Interviewer: The target is serine acetyltransferase from Chitinophagaceae.

Target sequence: MRKIVIAGAGGFAKEVYLTIEDINRIEPRWDFWGFFDDDLEKGKFFMDFKIKGKISDINQIDEEIDVIIAAGKSQNIHSIREQLCSDKLDFPNLIHPSSQFLHFKSLTIGVGNIIQPLSSLSADNKIGNYNVFNAGVRIGHDTIIGNFNTFATSTLISGGVEIGDGNDFGMNSGVIQYKKVGNHNIIGPMSVLFKSVKDYGHYMGVPALPTGI

Starting binder sequence: MRRRRHRTEFILQAGGVTRTFYLESEAPLSESERDDLRDALEAVWAADPSLSDAEVLERALRALRR

The two are predicted to dock like this:
Amino acid sequence: MRKIVIAGAGGFAKEVYLTIEDINRIEPRWDFWGFFDDDLEKGKFFMDFKIKGKISDINQIDEEIDVIIAAGKSQNIHSIREQLCSDKLDFPNLIHPSSQFLHFKSLTIGVGNIIQPLSSLSADNKIGNYNVFNAGVRIGHDTIIGNFNTFATSTLISGGVEIGDGNDFGMNSGVIQYKKVGNHNIIGPMSVLFKSVKDYGHYMGVPALPTGI
Amino acid sequence: MRRRRHRTEFILQAGGVTRTFYLESEAPLSESERDDLRDALEAVWAADPSLSDAEVLERALRALRR
């Protein structure tokens, strides 16, 4: 079995750990070596495990190891990834066994993605790196997603959508067909984009409109 | 130069369960090599879902050599 650590010990890290355990019950794959976190001190308990150190201490591990970045916001995922520079690290995709793939032969997917329970991908999807698809997220046909995006529980992205990098989608949010979402946008919970948007925007509502937050 | 092996991921689904298979290789697989191995993995997995990931991968690689 390969060794794996989790970078982060927030609420989402609990779900990441439980996904690793669900995978191991079906097919023994990972030997879990613990959590690393910048807020909880080494030796503090988190989910029956003592925190092993700060996230940058992962770089000191003197063996090949898989790393899952367990952060719920794009900026935090990116920040953690930037700290991890050892050439012994791999960033596999973490894919819950209950995830659905309508046409996996047409799927292109990078590394470091997390796909949580009951999420689905469709036909001709192209997915970059370090994205989080939380529980029940649905991605429509021909949709292209860049890097470091987070899709909270039950987010619905329609077909033919293009999403750049570093966007955060709130729970039950969505994007209608054939729209483009640039970079570093925040889409509020229960909010649906009816129009393409550029960069660094905050949007809330149905239809989602710019906010001053 | 680092001699790290390449790891190719194959996502398969059978009986309502998604499983991921990994192949380590000296170089990245070509698009046709990935497609051929995916098809072989599917065939072996469908014929006997009780096989371990290692057994499925071994039989699939053997089938491609024939």

Designer: All structures and binding effects here are computed estimates that only experiments could confirm.

Interviewer: The first design makes binder substitutions Arg7Trp, Val17Phe, Arg19His and Glu42Phe. On the target, the arginines pair with Asp66 and Glu27 respectively, the valine touches Ile26, and the glutamate grazes Phe104 and Lys105. Does this undermine what the starting binder does well?

Designer: Yes, it undermines predicted binding. No reliable bound arrangement emerges, so lost salt bridges are only a possible cause.

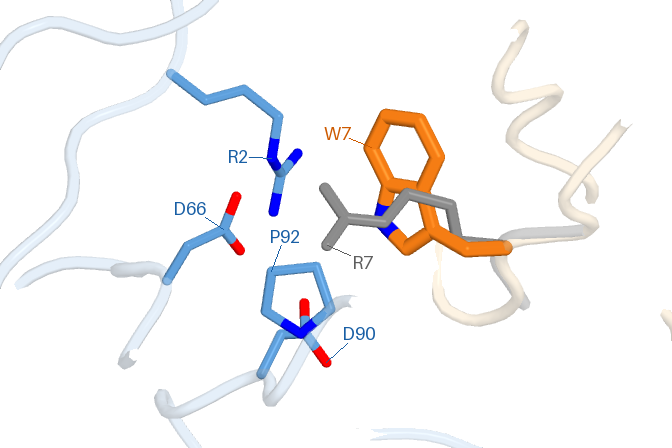
Arg7Trp is overlaid on the earlier pose near target Arg2 and Asp66, with the old side chain gray, the new orange and target residues blue. Here and below, any dashes link polar atoms that lie close in one sampled model; the discussion ignores those that don't recur across predictions.

Interviewer: Binder Glu9 hydrogen-bonds to target Asn93, and binder Thr18 to the backbone of target Pro97 and Ser99. Is Glu9Asn with Thr18Ser likely to be harmful?

Designer: Yes, it is predicted to be harmful, and the binder's placement becomes uncertain. Both side chains shrink, perhaps loosening the fit.

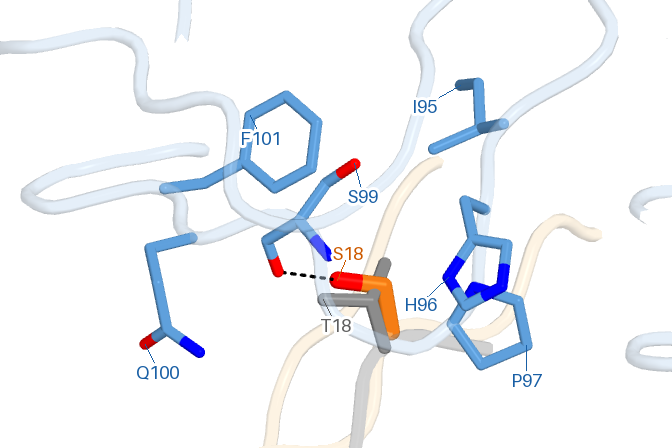
Thr18Ser is shown with target Pro97, Ser99 and Phe101.

Interviewer: Binder Thr20 makes a backbone hydrogen bond to target Arg29, while binder Arg38 rests against target Phe104 and Lys105. What consequence do Thr20Trp and Arg38Trp have?

Designer: Predicted binding becomes weaker, with no dependable structure. Either bulky ring might crowd the interface.

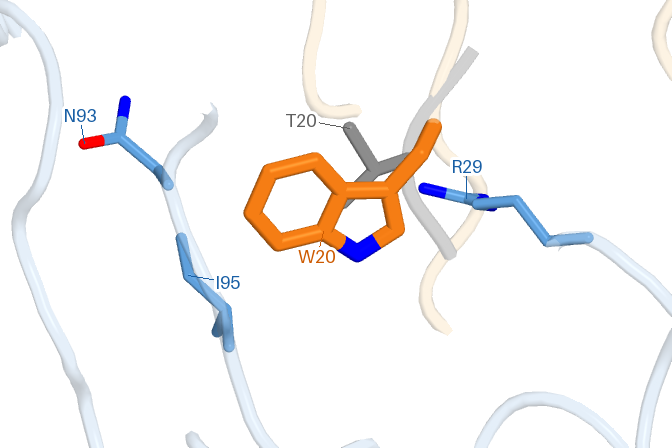
Thr20Trp is shown with target Arg29, Asn93 and Ile95.

Interviewer: At that same strand position by target Arg29, does Thr20Val retain less predicted affinity than the start?

Designer: No, it is predicted to hold more, becoming the best design so far. Valine keeps the backbone bond and adds contact with target Ile95, although binder Arg19 loses its salt bridge. Swapping a hydroxyl for a methyl probably suits that hydrophobic neighbor without adding bulk.

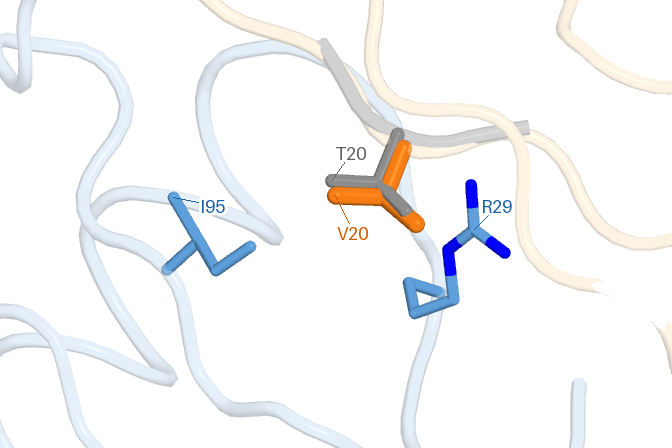
Thr20Val is shown with target Arg29 and Ile95.

Interviewer: Next come Arg4Ile, Ile11Phe, Gly16Gln and Arg38Trp. In order, the old residues pair with target Asp90, lie against its Ile95 and Phe101, skim its Pro97 and Gln100, and touch its Phe104. True or false: these would cost some binding.

Designer: True, much predicted binding is lost. The complex is too uncertain to distinguish crowding from a missing salt bridge.

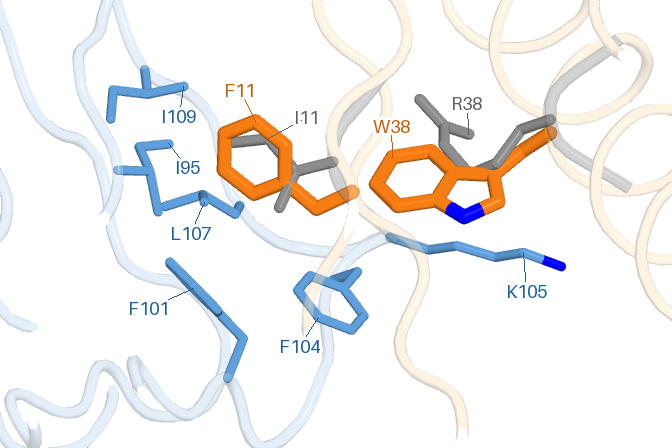
Ile11Phe and Arg38Trp are shown with target Ile95, Phe101 and Phe104.

Interviewer: Binder Arg7 pairs with target Asp66 but sits beside the target's positive Arg2. Verdict on Arg7Tyr?

Designer: Detrimental, by prediction. Tyrosine hydrogen-bonds to target Arg2 and touches its Asp90, but cannot replace the salt bridge. Binder Val20 and Asp53 also lose their bonds to target Arg29. These losses probably outweigh the relieved repulsion.

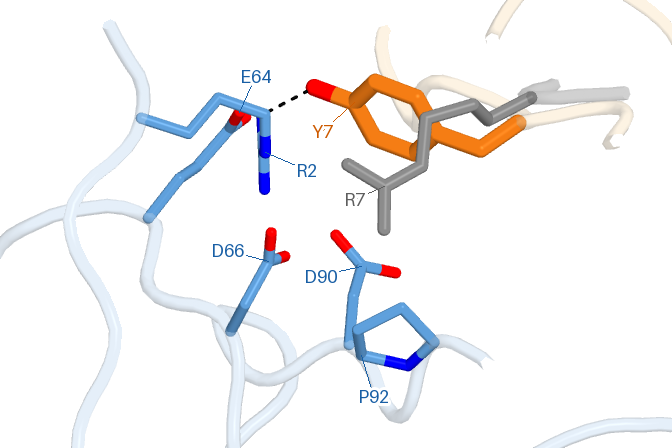
Arg7Tyr is shown with target Arg2, Asp66 and Asp90.

Interviewer: Besides hydrogen bonding, binder Thr18 nestles against target Pro97 and Phe101. Does Thr18Tyr undermine the best design so far?

Designer: Yes, predicted binding suffers badly, leaving no trustworthy placement. Tyrosine is probably too long to reproduce threonine's close bond to the target backbone.

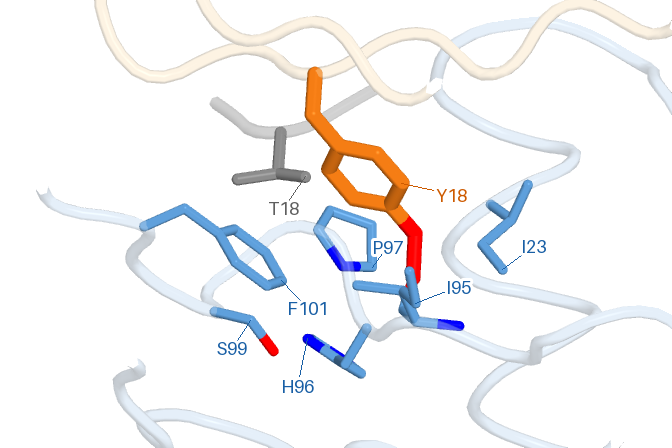
Thr18Tyr is shown with target Pro97, Ser99 and Phe101.

Interviewer: Consider Glu9Ser, Gln13Thr, Val17Gln and Glu55Ala. Binder Glu9 bonds to target Asn93, and binder Gln13 to target Gln100 and Phe101. The valine hardly reaches the target, and binder Glu55 makes no lasting contact. Is this likely to be harmful?

Designer: Yes, the predicted harm is large. Losing the Asn93 bonds may matter, but there is no reliable structure to check.

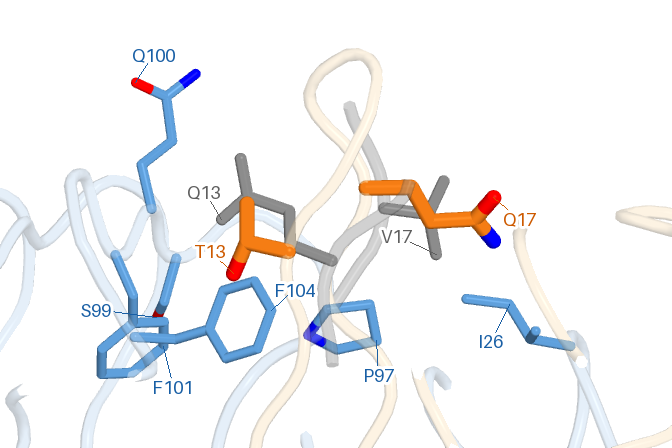
Gln13Thr and Val17Gln are shown with target Ile26, Gln100 and Phe101.

Interviewer: What consequence does Gln13Thr have with Glu42Ala instead? In the best design so far, binder Glu42 touches target Phe104 and pairs with its Lys105.

Designer: Predicted binding becomes stronger, and both substitutions carry forward. Threonine loses the bond to target Gln100 but keeps the one to Phe101's backbone and fits against both residues. Alanine still touches target Phe104, and binder Ile11 reaches target Ile109. Closer packing may repay the lost salt bridge, though neither substitution earns sole credit.

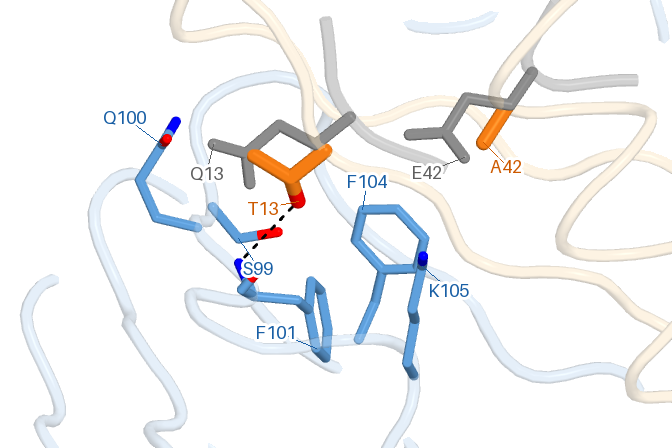
Gln13Thr and Glu42Ala are shown with target Gln100, Phe101, Phe104 and Lys105.

Interviewer: Binder Arg38 lies against target Phe104 and Lys105, while binder Leu64 has no consistent target contact. True or false: Arg38Leu with Leu64Ala would cost binding.

Designer: False; predicted binding is roughly retained, though neither substitution is kept. Leucine covers the same target residues, suggesting that position 38 does not need a charge.

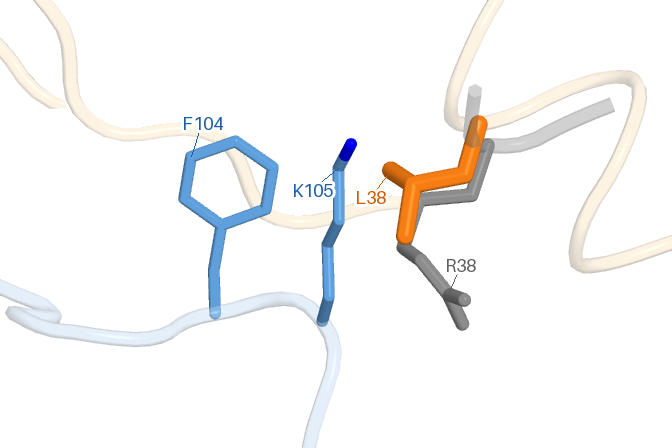
Arg38Leu is shown with target Phe104 and Lys105.

Interviewer: Binder Val20 touches target Ile95, and binder Asp53 pairs with target Arg29 beside the target's negative Glu27. Verdict on Val20Ile with Asp53Asn?

Designer: Predicted to be detrimental. Isoleucine keeps valine's contacts, while asparagine gains a backbone bond to Glu27 but loses the salt bridge. That loss or isoleucine's bulk could be responsible.

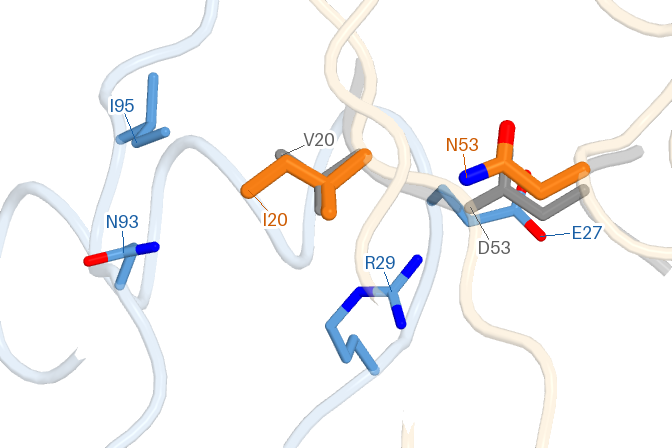
Val20Ile and Asp53Asn are shown with target Glu27, Arg29 and Ile95.

Interviewer: Binder Arg4, in a loop, now pairs with target Glu64 and Asp90, and binder Asp39 with target Lys105. Do Arg4Ala and Asp39Glu, alongside Val20Ile and Arg38Lys, undermine the best design so far?

Designer: Yes, predicted binding falls sharply. Alanine loses the loop's contacts, and binder Glu24 stops pairing with target Arg2. The other substituted positions keep their partners, making Arg4Ala a plausible but unproven cause.

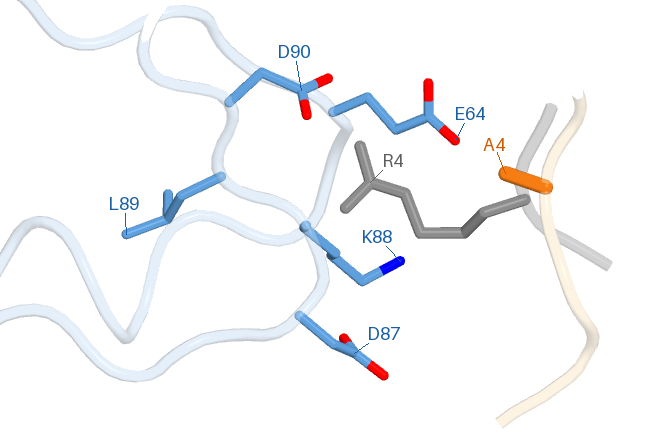
Arg4Ala is shown with target Glu64, Asp87 and Asp90.

Interviewer: Another design combines Arg4Ala, Arg7Glu, Arg38Glu and Asp53Ser, replacing the partners of target Asp90, Asp66, Phe104 and Arg29, respectively. Does it retain less predicted affinity?

Designer: Yes, it is predicted to retain less. Binder Glu7 pairs with target Arg29, binder Glu38 keeps its packing, and the serine bonds to target Glu27. These apparently cannot offset the lost salt bridges.

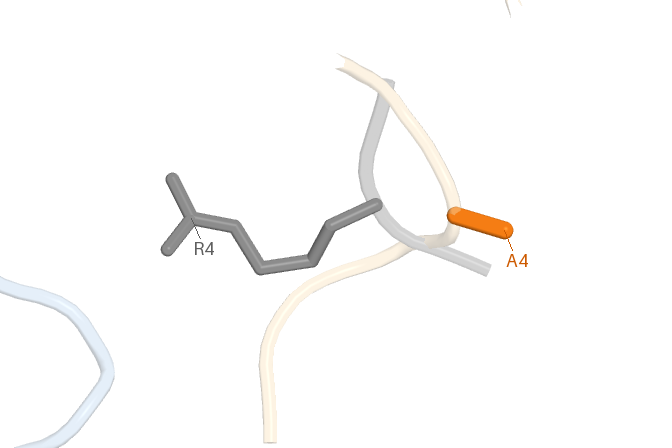
Arg4Ala is shown with the old binder overlaid on the new pose and no target residue drawn.

Interviewer: Binder Thr18 bonds to the target backbone, and binder Tyr22 leans on target Arg29. True or false: Thr18Leu with Tyr22Leu would cost binding.

Designer: True, the predicted loss is large, with no convincing placement. Leucine lacks threonine's hydroxyl, a possible explanation, though Tyr22Leu may contribute.

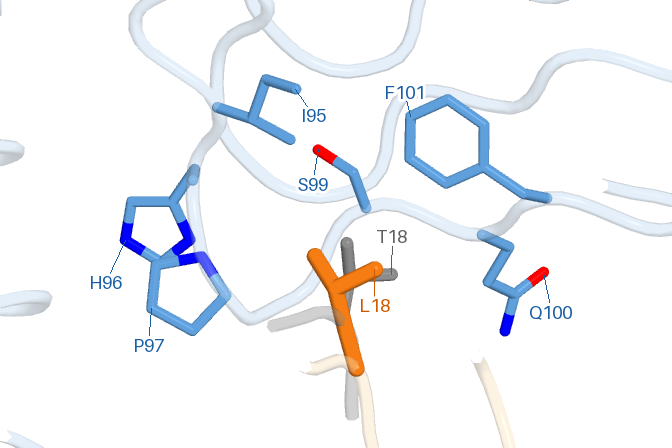
Thr18Leu is shown with target Pro97, Ser99 and Phe101.

Interviewer: Binder Glu9 bonds to both the backbone and side chain of target Asn93. Binder Val17 only brushes the target, and binder Leu37 and Arg66 lack stable contact. Verdict on Glu9Ser, Val17Ile, Leu37Ile and Arg66Gln?

Designer: Strongly detrimental in the prediction. Serine scarcely reaches Asn93, while the others gain no contacts. The lost hydrogen bonds are the likeliest explanation, although Glu9Ser is not isolated.

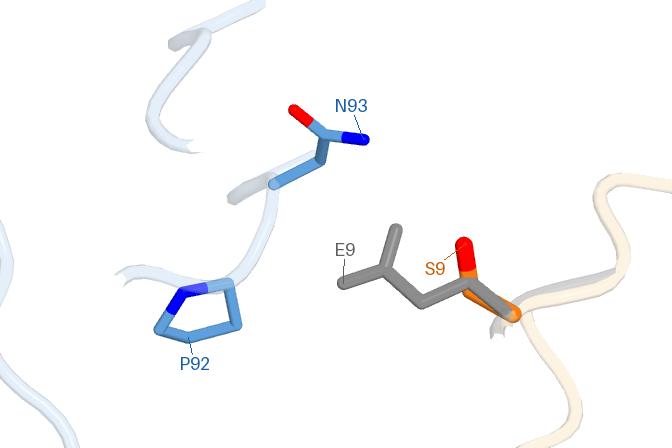
Glu9Ser is shown with target Pro92 and Asn93.

Interviewer: Binder Leu12 and Arg38 touch target Phe104, binder Val17 grazes target Pro97 and Gln100, and binder Asp53 faces target Glu27 and Arg29. What consequence do Leu12Val, Val17Gln, Arg38Leu and Asp53Ser have?

Designer: Predicted binding becomes stronger, and all four are kept. The first three preserve their contacts, while serine hydrogen-bonds to both Glu27 and Arg29. Removing repulsion while engaging both may outweigh losses elsewhere, including binder Glu24's salt bridge, but the gain belongs to the combination.

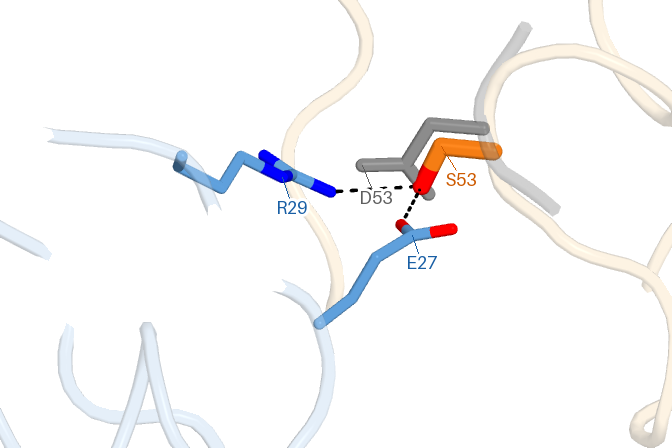
Asp53Ser is shown with target Glu27 and Arg29.

Interviewer: Which design is best overall?

Designer: That one, predicted to bind far better than the start. It carries Leu12Val, Gln13Thr, Val17Gln, Thr20Val, Arg38Leu, Glu42Ala and Asp53Ser.

Final sequence: MRRRRHRTEFIVTAGGQTRVFYLESEAPLSESERDDLLDALAAVWAADPSLSSAEVLERALRALRR

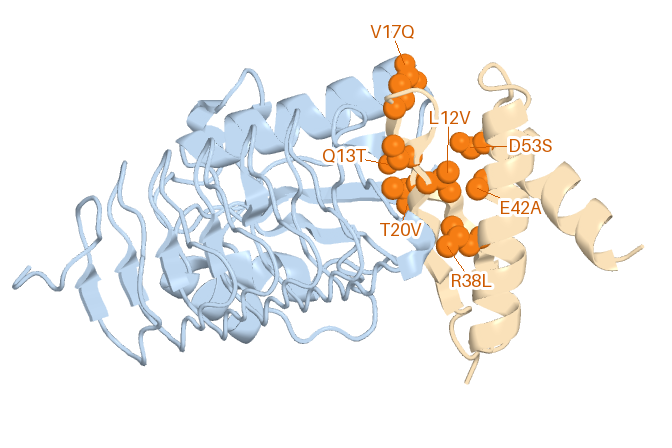
The final complex shows the target in pale blue and the binder in pale orange, with substituted side chains as orange spheres.

Interviewer: What does this target want from a binder?

Designer: The predictions favor compact packing: binder Ile11, Thr13 and Val20 against the target's Ile95 and Phe101 patch, and binder Val12, Leu38 and Ala42 around its Phe104. For hydrogen bonds, they favor binder Glu9 reaching target Asn93, binder Thr18 against the target backbone, and a small, neutral serine at 53. For charge pairing, they favor binder Arg4 and Arg7 facing target Glu64, Asp90 and Asp66, with binder Asp39 beside target Lys105.

They argue against tyrosine at binder position 7 and especially 18. Less certainly, since these substitutions come in combinations, they also disfavor shortening binder Glu9, removing its Arg4, or placing large aromatic rings at 11, 20 and 38.